Client: The target is bacterial coenzyme F420-0:L-glutamate ligase, with this sequence: MGERKESAVVNVDLIAVPLERAIEPGDDLGALLAAALEKKDGDVQAEDVWLVCRKVVSKAEGRIVRLSAVEPSERARRFAREFGKDPAVVELALREAREIVRMERGHLITATGPGWVCANSGVDRSNQNAEGYATLLPEDADASARRLRRRLESCLDVAPAVLVSDTFGRPWRLGQIDVAIGAAGLEVLDDLSGHADWSGRVLEHTCAAVADQLAAAAGLLMRKDAGTPAVLVRGFPYKAGDGRAADLVRPREDDLFR

The starting minibinder is: MGKVKREDLKTEEGLERFLEELEAEALKMEGGLVWTLRFEPEGVALWVRPDPEREEPFTPEELEEFIERAKRDLRELIQDYLKR

Consultant: All structures and binding outcomes here are computed predictions, not measurements.

Client: The binder's helical Arg72 lies against target Arg78, and its terminal Arg84 grazes target Leu94, Arg95 and Ala97. What happens to binding in the Arg72Asp, Arg84Phe mutant?

Consultant: It likely drops sharply, and no reliable bound arrangement emerges. An aspartate near an arginine looks attractive, so the contacts don't explain this, and neither edit can be blamed alone. The starting design remains the running best.

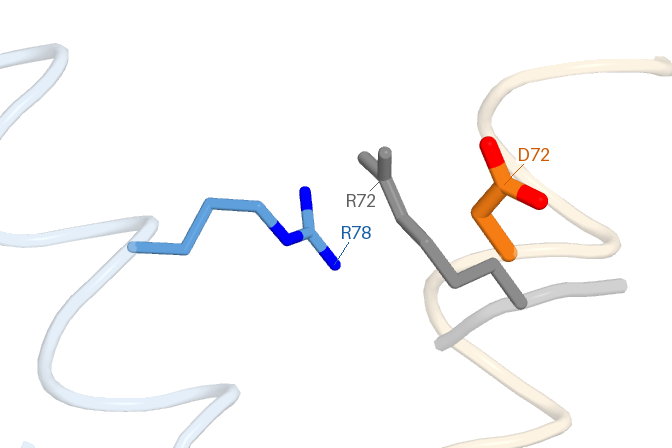
Arg72Asp is shown with the old side chain in gray, the new one in orange and target Arg78 in blue. Dashes in these pictures mark polar contacts in a single prediction; the text follows the consensus of the predictions, so the two can differ.

Client: Trp35, on the binder's second strand, rests on target Ile100 and Met103. Is the binder worse after Trp35Gln than the running best?

Consultant: Yes, it is predicted to bind far worse, with its placement uncertain. Glutamine is smaller and polar, and probably cannot cover those hydrophobic side chains as tryptophan does.

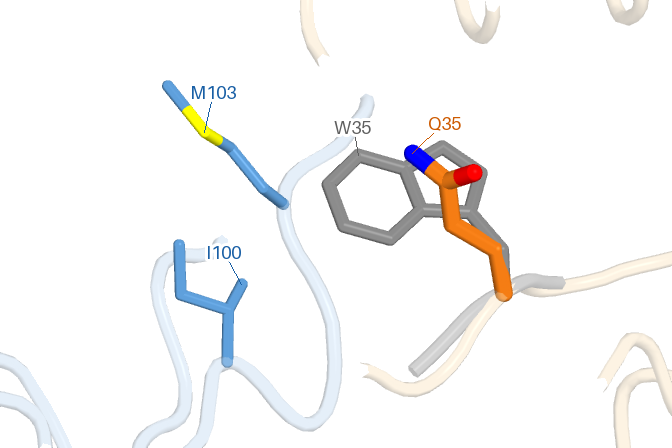
Trp35Gln is overlaid on the earlier pose beside target Ile100 and Met103.

Client: Next along that strand, Thr36 touches target Glu99 and Val101 and hydrogen-bonds to the latter's backbone, while Leu37 pairs backbones with target Ile100. Is binding better after Thr36Ala and Leu37Phe, or not?

Consultant: It's predicted to be much worse, with no dependable pose. Alanine lacks a hydroxyl, and phenylalanine may crowd the paired strands, but this mutant can't separate the two effects.

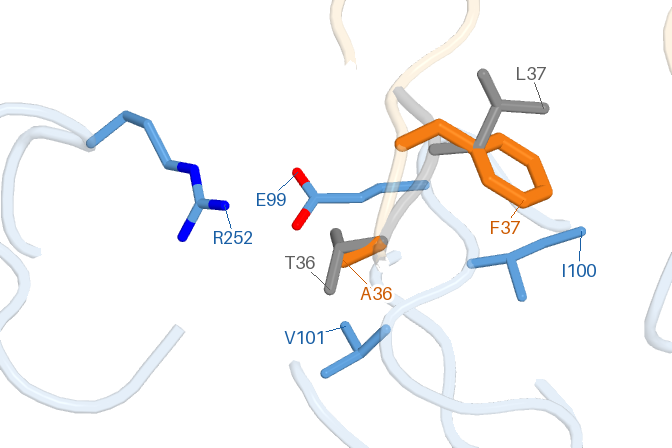
Thr36Ala and Leu37Phe are overlaid on the earlier pose near target Glu99, Ile100, Val101 and Arg252.

Client: Arg49, on the binder's third strand, leans on target Arg258. Does Arg49Tyr give better affinity than the running best has?

Consultant: No, predicted affinity is about equal, so the edit isn't kept. The tyrosine still meets target Arg258 and adds a hydrogen bond to target Arg102. However, binder Asp51 loses its salt bridge to that same Arg102, and binder Leu77 leaves target Ile100, so gains and losses may cancel.

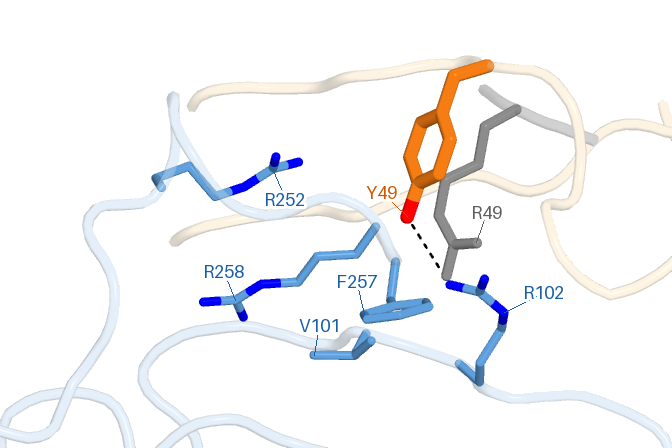
Arg49Tyr is shown with target Val101, Arg102, Arg252, Phe257 and Arg258.

Client: Phe39, on the binder's second strand, pairs backbones with target Arg98 and lies against both it and Ile100. What happens to binding in the Phe39Glu mutant?

Consultant: It likely falls steeply, and the binder no longer docks convincingly. Glutamate could make the same backbone bond, so the trouble is probably a charge replacing a ring beside a hydrophobic isoleucine.

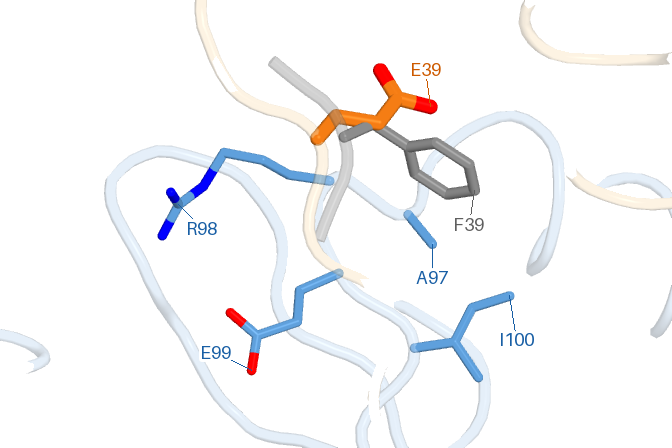
Phe39Glu is overlaid on the earlier pose alongside target Ala97 through Ile100.

Client: Binder Thr36 contacts target Glu99 and Val101, while binder Arg84 only brushes target Leu94, Arg95 and Ala97. Is the binder worse after Thr36Ile and Arg84Ala?

Consultant: Yes, modelled binding is far worse, with no clear pose. Isoleucine puts extra bulk and no hydroxyl next to the target's backbone, which is a plausible cause, though losing the terminal arginine may contribute.

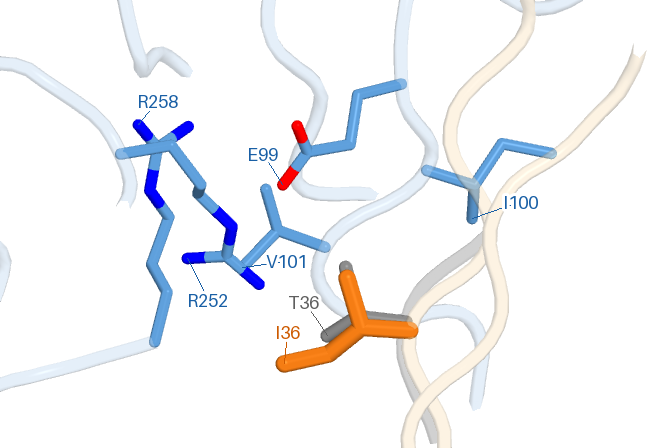
Thr36Ile is overlaid on the earlier pose near target Glu99, Ile100, Val101, Arg252 and Arg258.

Client: Leu77, on the binder's third helix, nestles against target Arg75 and Ile100. Is binding better after Leu77Gln, or not?

Consultant: It's expected to be much worse, and the complex becomes uncertain. Leucine seems to help the binder's strand enclose target Ile100, in a spot where a polar amide would find few partners.

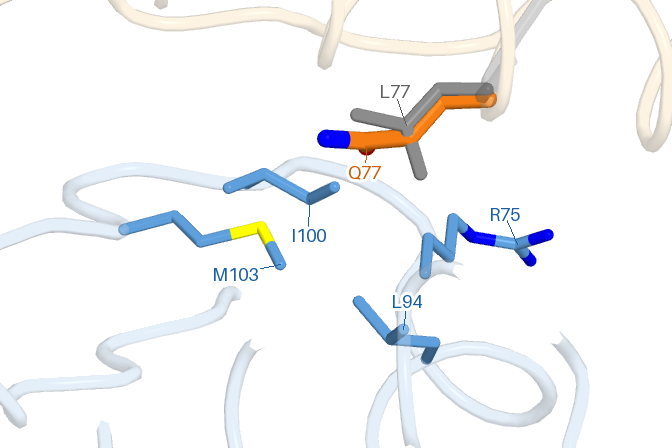
Leu77Gln is overlaid on the earlier pose among target Arg75, Leu94, Ile100 and Met103.

Client: Binder Thr36 presses on target Glu99 and Val101, with that hydrogen bond to the valine's backbone. Does Thr36Ser give better affinity than the running best has?

Consultant: Yes, far better predicted affinity, and this mutant becomes the running best. Serine keeps the bond and contact with target Val101 but no longer touches Glu99. Elsewhere, binder Asp80 gains a hydrogen bond to target Ser73, binder Arg49 nears the like-charged target Arg252, and binder Asp51 loses its salt bridge to target Arg105. Shedding a methyl while keeping the hydroxyl may let the strands fit together more comfortably.

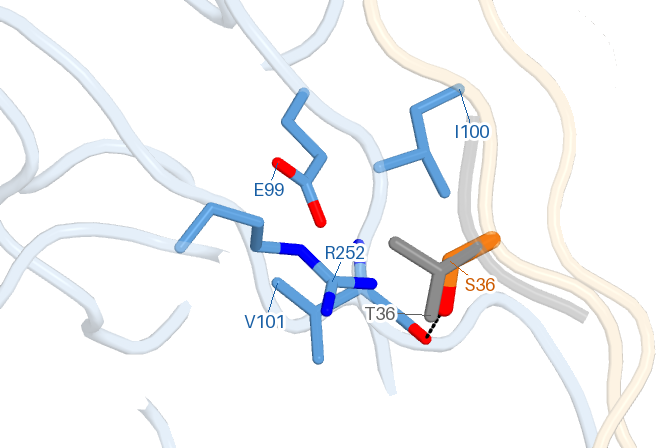
Thr36Ser is shown with target Glu99, Ile100, Val101 and Arg252.

Client: With Ser36 in place, binder Leu37 still shares a backbone hydrogen bond with target Ile100. What happens to binding with Leu37Phe alone?

Consultant: It likely goes down a long way, leaving no trustworthy pose. This time the phenylalanine is enough by itself. Since the contact runs through the backbone, the larger ring may disturb the binder's own packing or the strand's alignment.

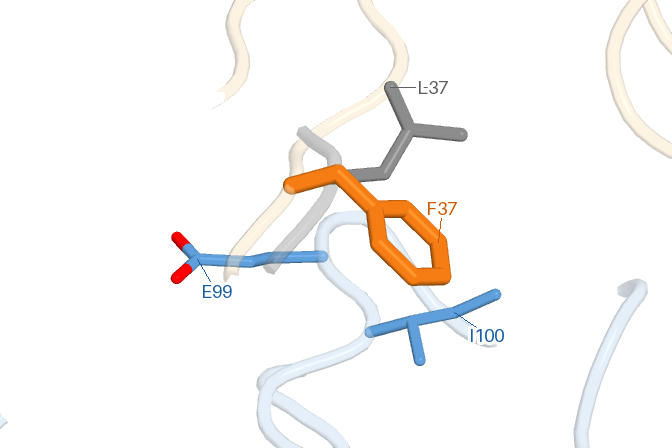
Leu37Phe is overlaid on the earlier pose beside target Glu99 and Ile100.

Client: Binder Arg72 sits against target Arg78, and binder Leu77 now touches target Leu94 as well as Arg75 and Ile100. Is the binder worse after Arg72Ile and Leu77Gln?

Consultant: Yes, it's predicted to bind far worse, with no settled position on the target. Leu77Gln was already damaging alone and could account for this, so we learn little about Arg72Ile.

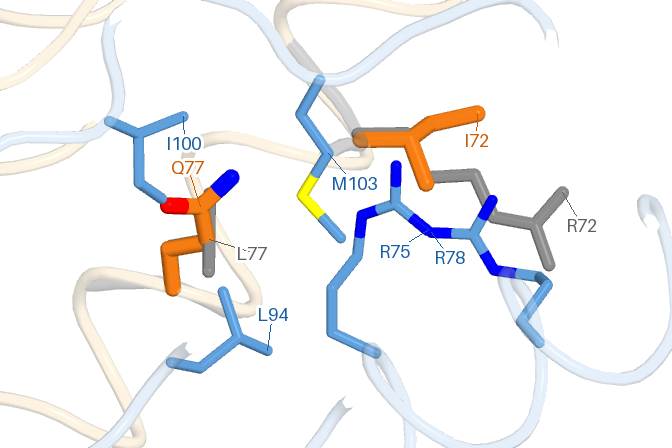
Arg72Ile and Leu77Gln are overlaid on the earlier pose near target Arg75, Arg78, Leu94, Ile100 and Met103.

Client: Trp47, on the binder's third strand, lies against target Arg252. Is binding better after Trp47Tyr, or not?

Consultant: It's computed to be much worse. Tyrosine still reaches target Arg252, but binder Ser36 loses its hydrogen bond to target Val101, and binder Asp51 and Glu53 lose their respective salt bridge and contact with target Arg102. The broader tryptophan ring may hold the sheet in a position that supports those contacts.

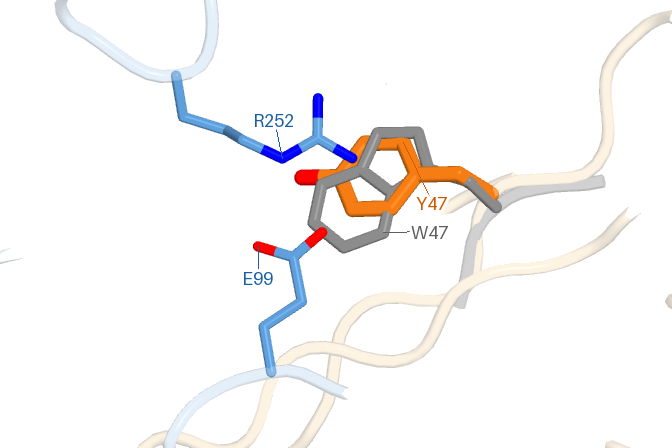
Trp47Tyr is shown with target Glu99 and Arg252.

Client: Binder Phe39 pairs with target Arg98 and covers Ile100, while Asp73, on the binder's third helix, forms salt bridges with target Arg75 and Arg78. Do Phe39Gln and Asp73Tyr give better affinity?

Consultant: No, far poorer predicted affinity, and no credible docking. One edit removes hydrophobic cover and the other removes a charge that suits two arginines. Either or both could be responsible.

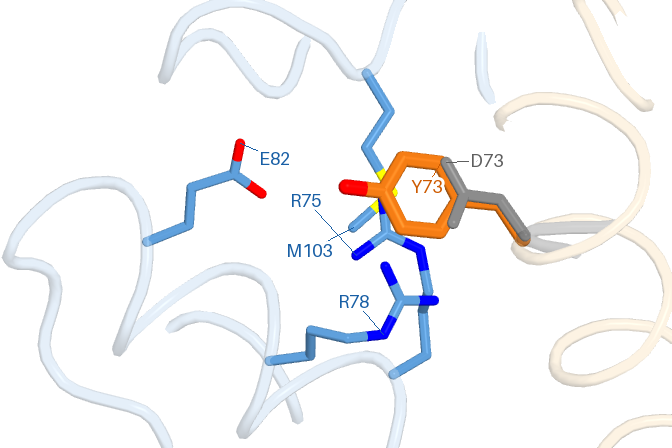
Asp73Tyr is overlaid on the earlier pose near target Arg75, Arg78, Glu82 and Met103.

Client: Gly2, on the binder's first strand, and Glu21, on its second helix, make no consistent contact with the target. What happens to binding in the Gly2Ile, Glu21Ala mutant?

Consultant: It likely goes up, and both edits join the running best. Neither new residue engages the target. Binder Asp80 loses its bond to target Ser73 and nears the like-charged target Glu91, so the contacts don't explain the gain. Isoleucine suits strands and alanine suits helices, so the fold may be steadier, but neither edit can be credited separately.

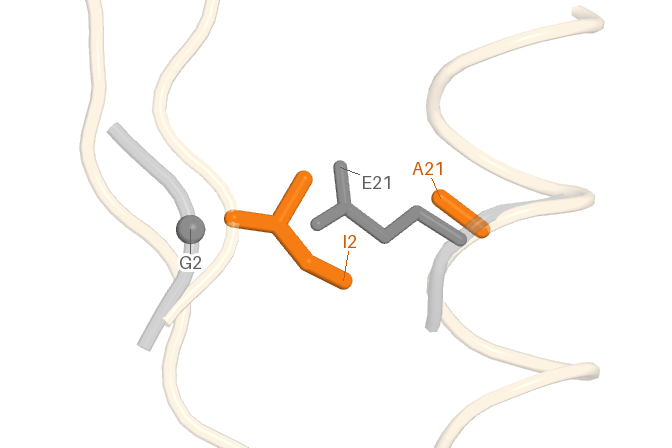
Gly2Ile and Glu21Ala are shown with no target residue near enough to draw.

Client: Glu53, in a binder loop, rests against target Arg102. Is the binder worse after Glu53Phe than the running best?

Consultant: No, it's predicted to bind better, and the edit is carried forward. The ring settles on target Pro171 and Trp172 instead, while binder Arg38 comes near the like-charged target Arg258. Proline and tryptophan both offer good surfaces for an aromatic ring, so reaching this extra patch probably explains the gain.

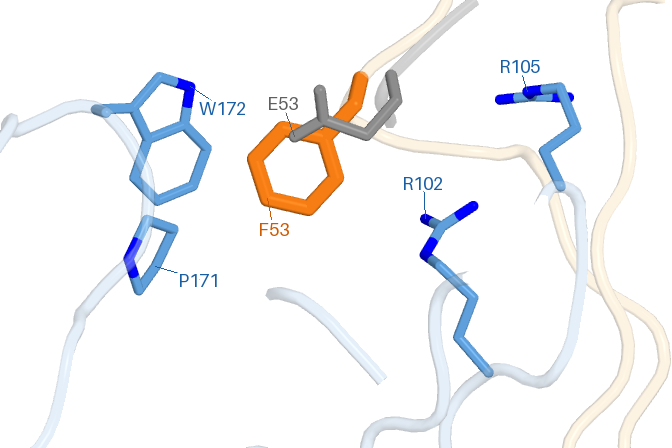
Glu53Phe is shown with target Arg102, Arg105, Pro171 and Trp172.

Client: In the same loop, binder Asp51 forms a salt bridge with target Arg102, close to the negative target Glu104. Is binding better after Asp51Glu, or not?

Consultant: It's expected to be worse, so aspartate stays. Glutamate keeps both charged neighbors, but binder Ser36 trades its hydrogen bond with the backbone of target Val101 for one with target Arg252. The extra length may nudge the paired strands out of position.

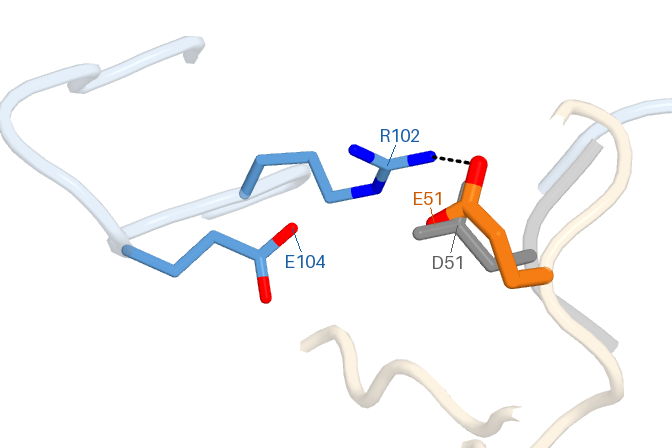
Asp51Glu is shown with target Arg102 and Glu104.

Client: Gly32, in a binder loop, has no lasting target contact, while binder Ser36 touches target Val101 and bonds to its backbone. Do Gly32Ala and Ser36Thr give better affinity than the running best has?

Consultant: No, poorer modelled affinity, and neither is kept. Ala32 stays off the target, Thr36 keeps the hydrogen bond but leans on target Glu99, and binder Pro52 picks up target Phe257. The decline fits the earlier preference for serine, although losing a flexible loop glycine could also matter.

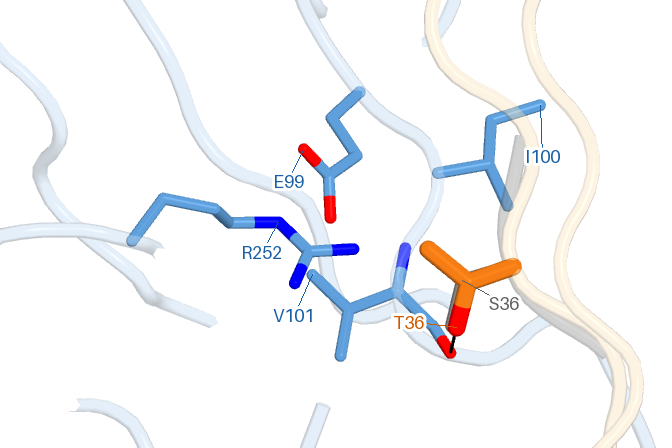
Ser36Thr is shown with target Glu99, Ile100, Val101 and Arg252.

Client: Which design comes out best overall?

Consultant: The one carrying Gly2Ile, Glu21Ala, Thr36Ser and Glu53Phe. It is predicted to bind far better than the start, with a confidently modelled interface. Its sequence is: MIKVKREDLKTEEGLERFLEALEAEALKMEGGLVWSLRFEPEGVALWVRPDPFREEPFTPEELEEFIERAKRDLRELIQDYLKR

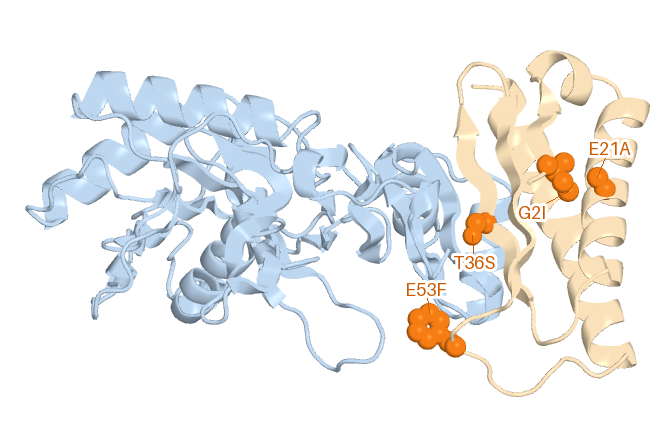
The whole final complex is shown with the target in pale blue, the binder in pale orange and the side chains that differ from the start as orange spheres.

Client: What does this target want from a binder?

Consultant: The predictions favor a binder strand paired with target Arg98 through Val101, using the backbones of binder Leu37 and Phe39 and the small hydroxyl side chain of Ser36. They favor hydrophobic cover for target Ile100 from binder Trp35, Phe39 and Leu77, tryptophan at binder position 47 against target Arg252, and an aromatic ring at binder position 53 for target Pro171 and Trp172.

Around that core, the best model sets acids against the target's arginines, with binder Asp51 meeting target Arg102 and binder Asp73 meeting target Arg75 and Arg78, though no mutant isolates the value of those charges.

The predictions argue against polar replacements at binder positions 35, 39 and 77, and against extra bulk at 37 and probably 36. Even conservative swaps call for care, since tyrosine at 47 and glutamate at 51 both keep their own contacts yet weaken predicted binding.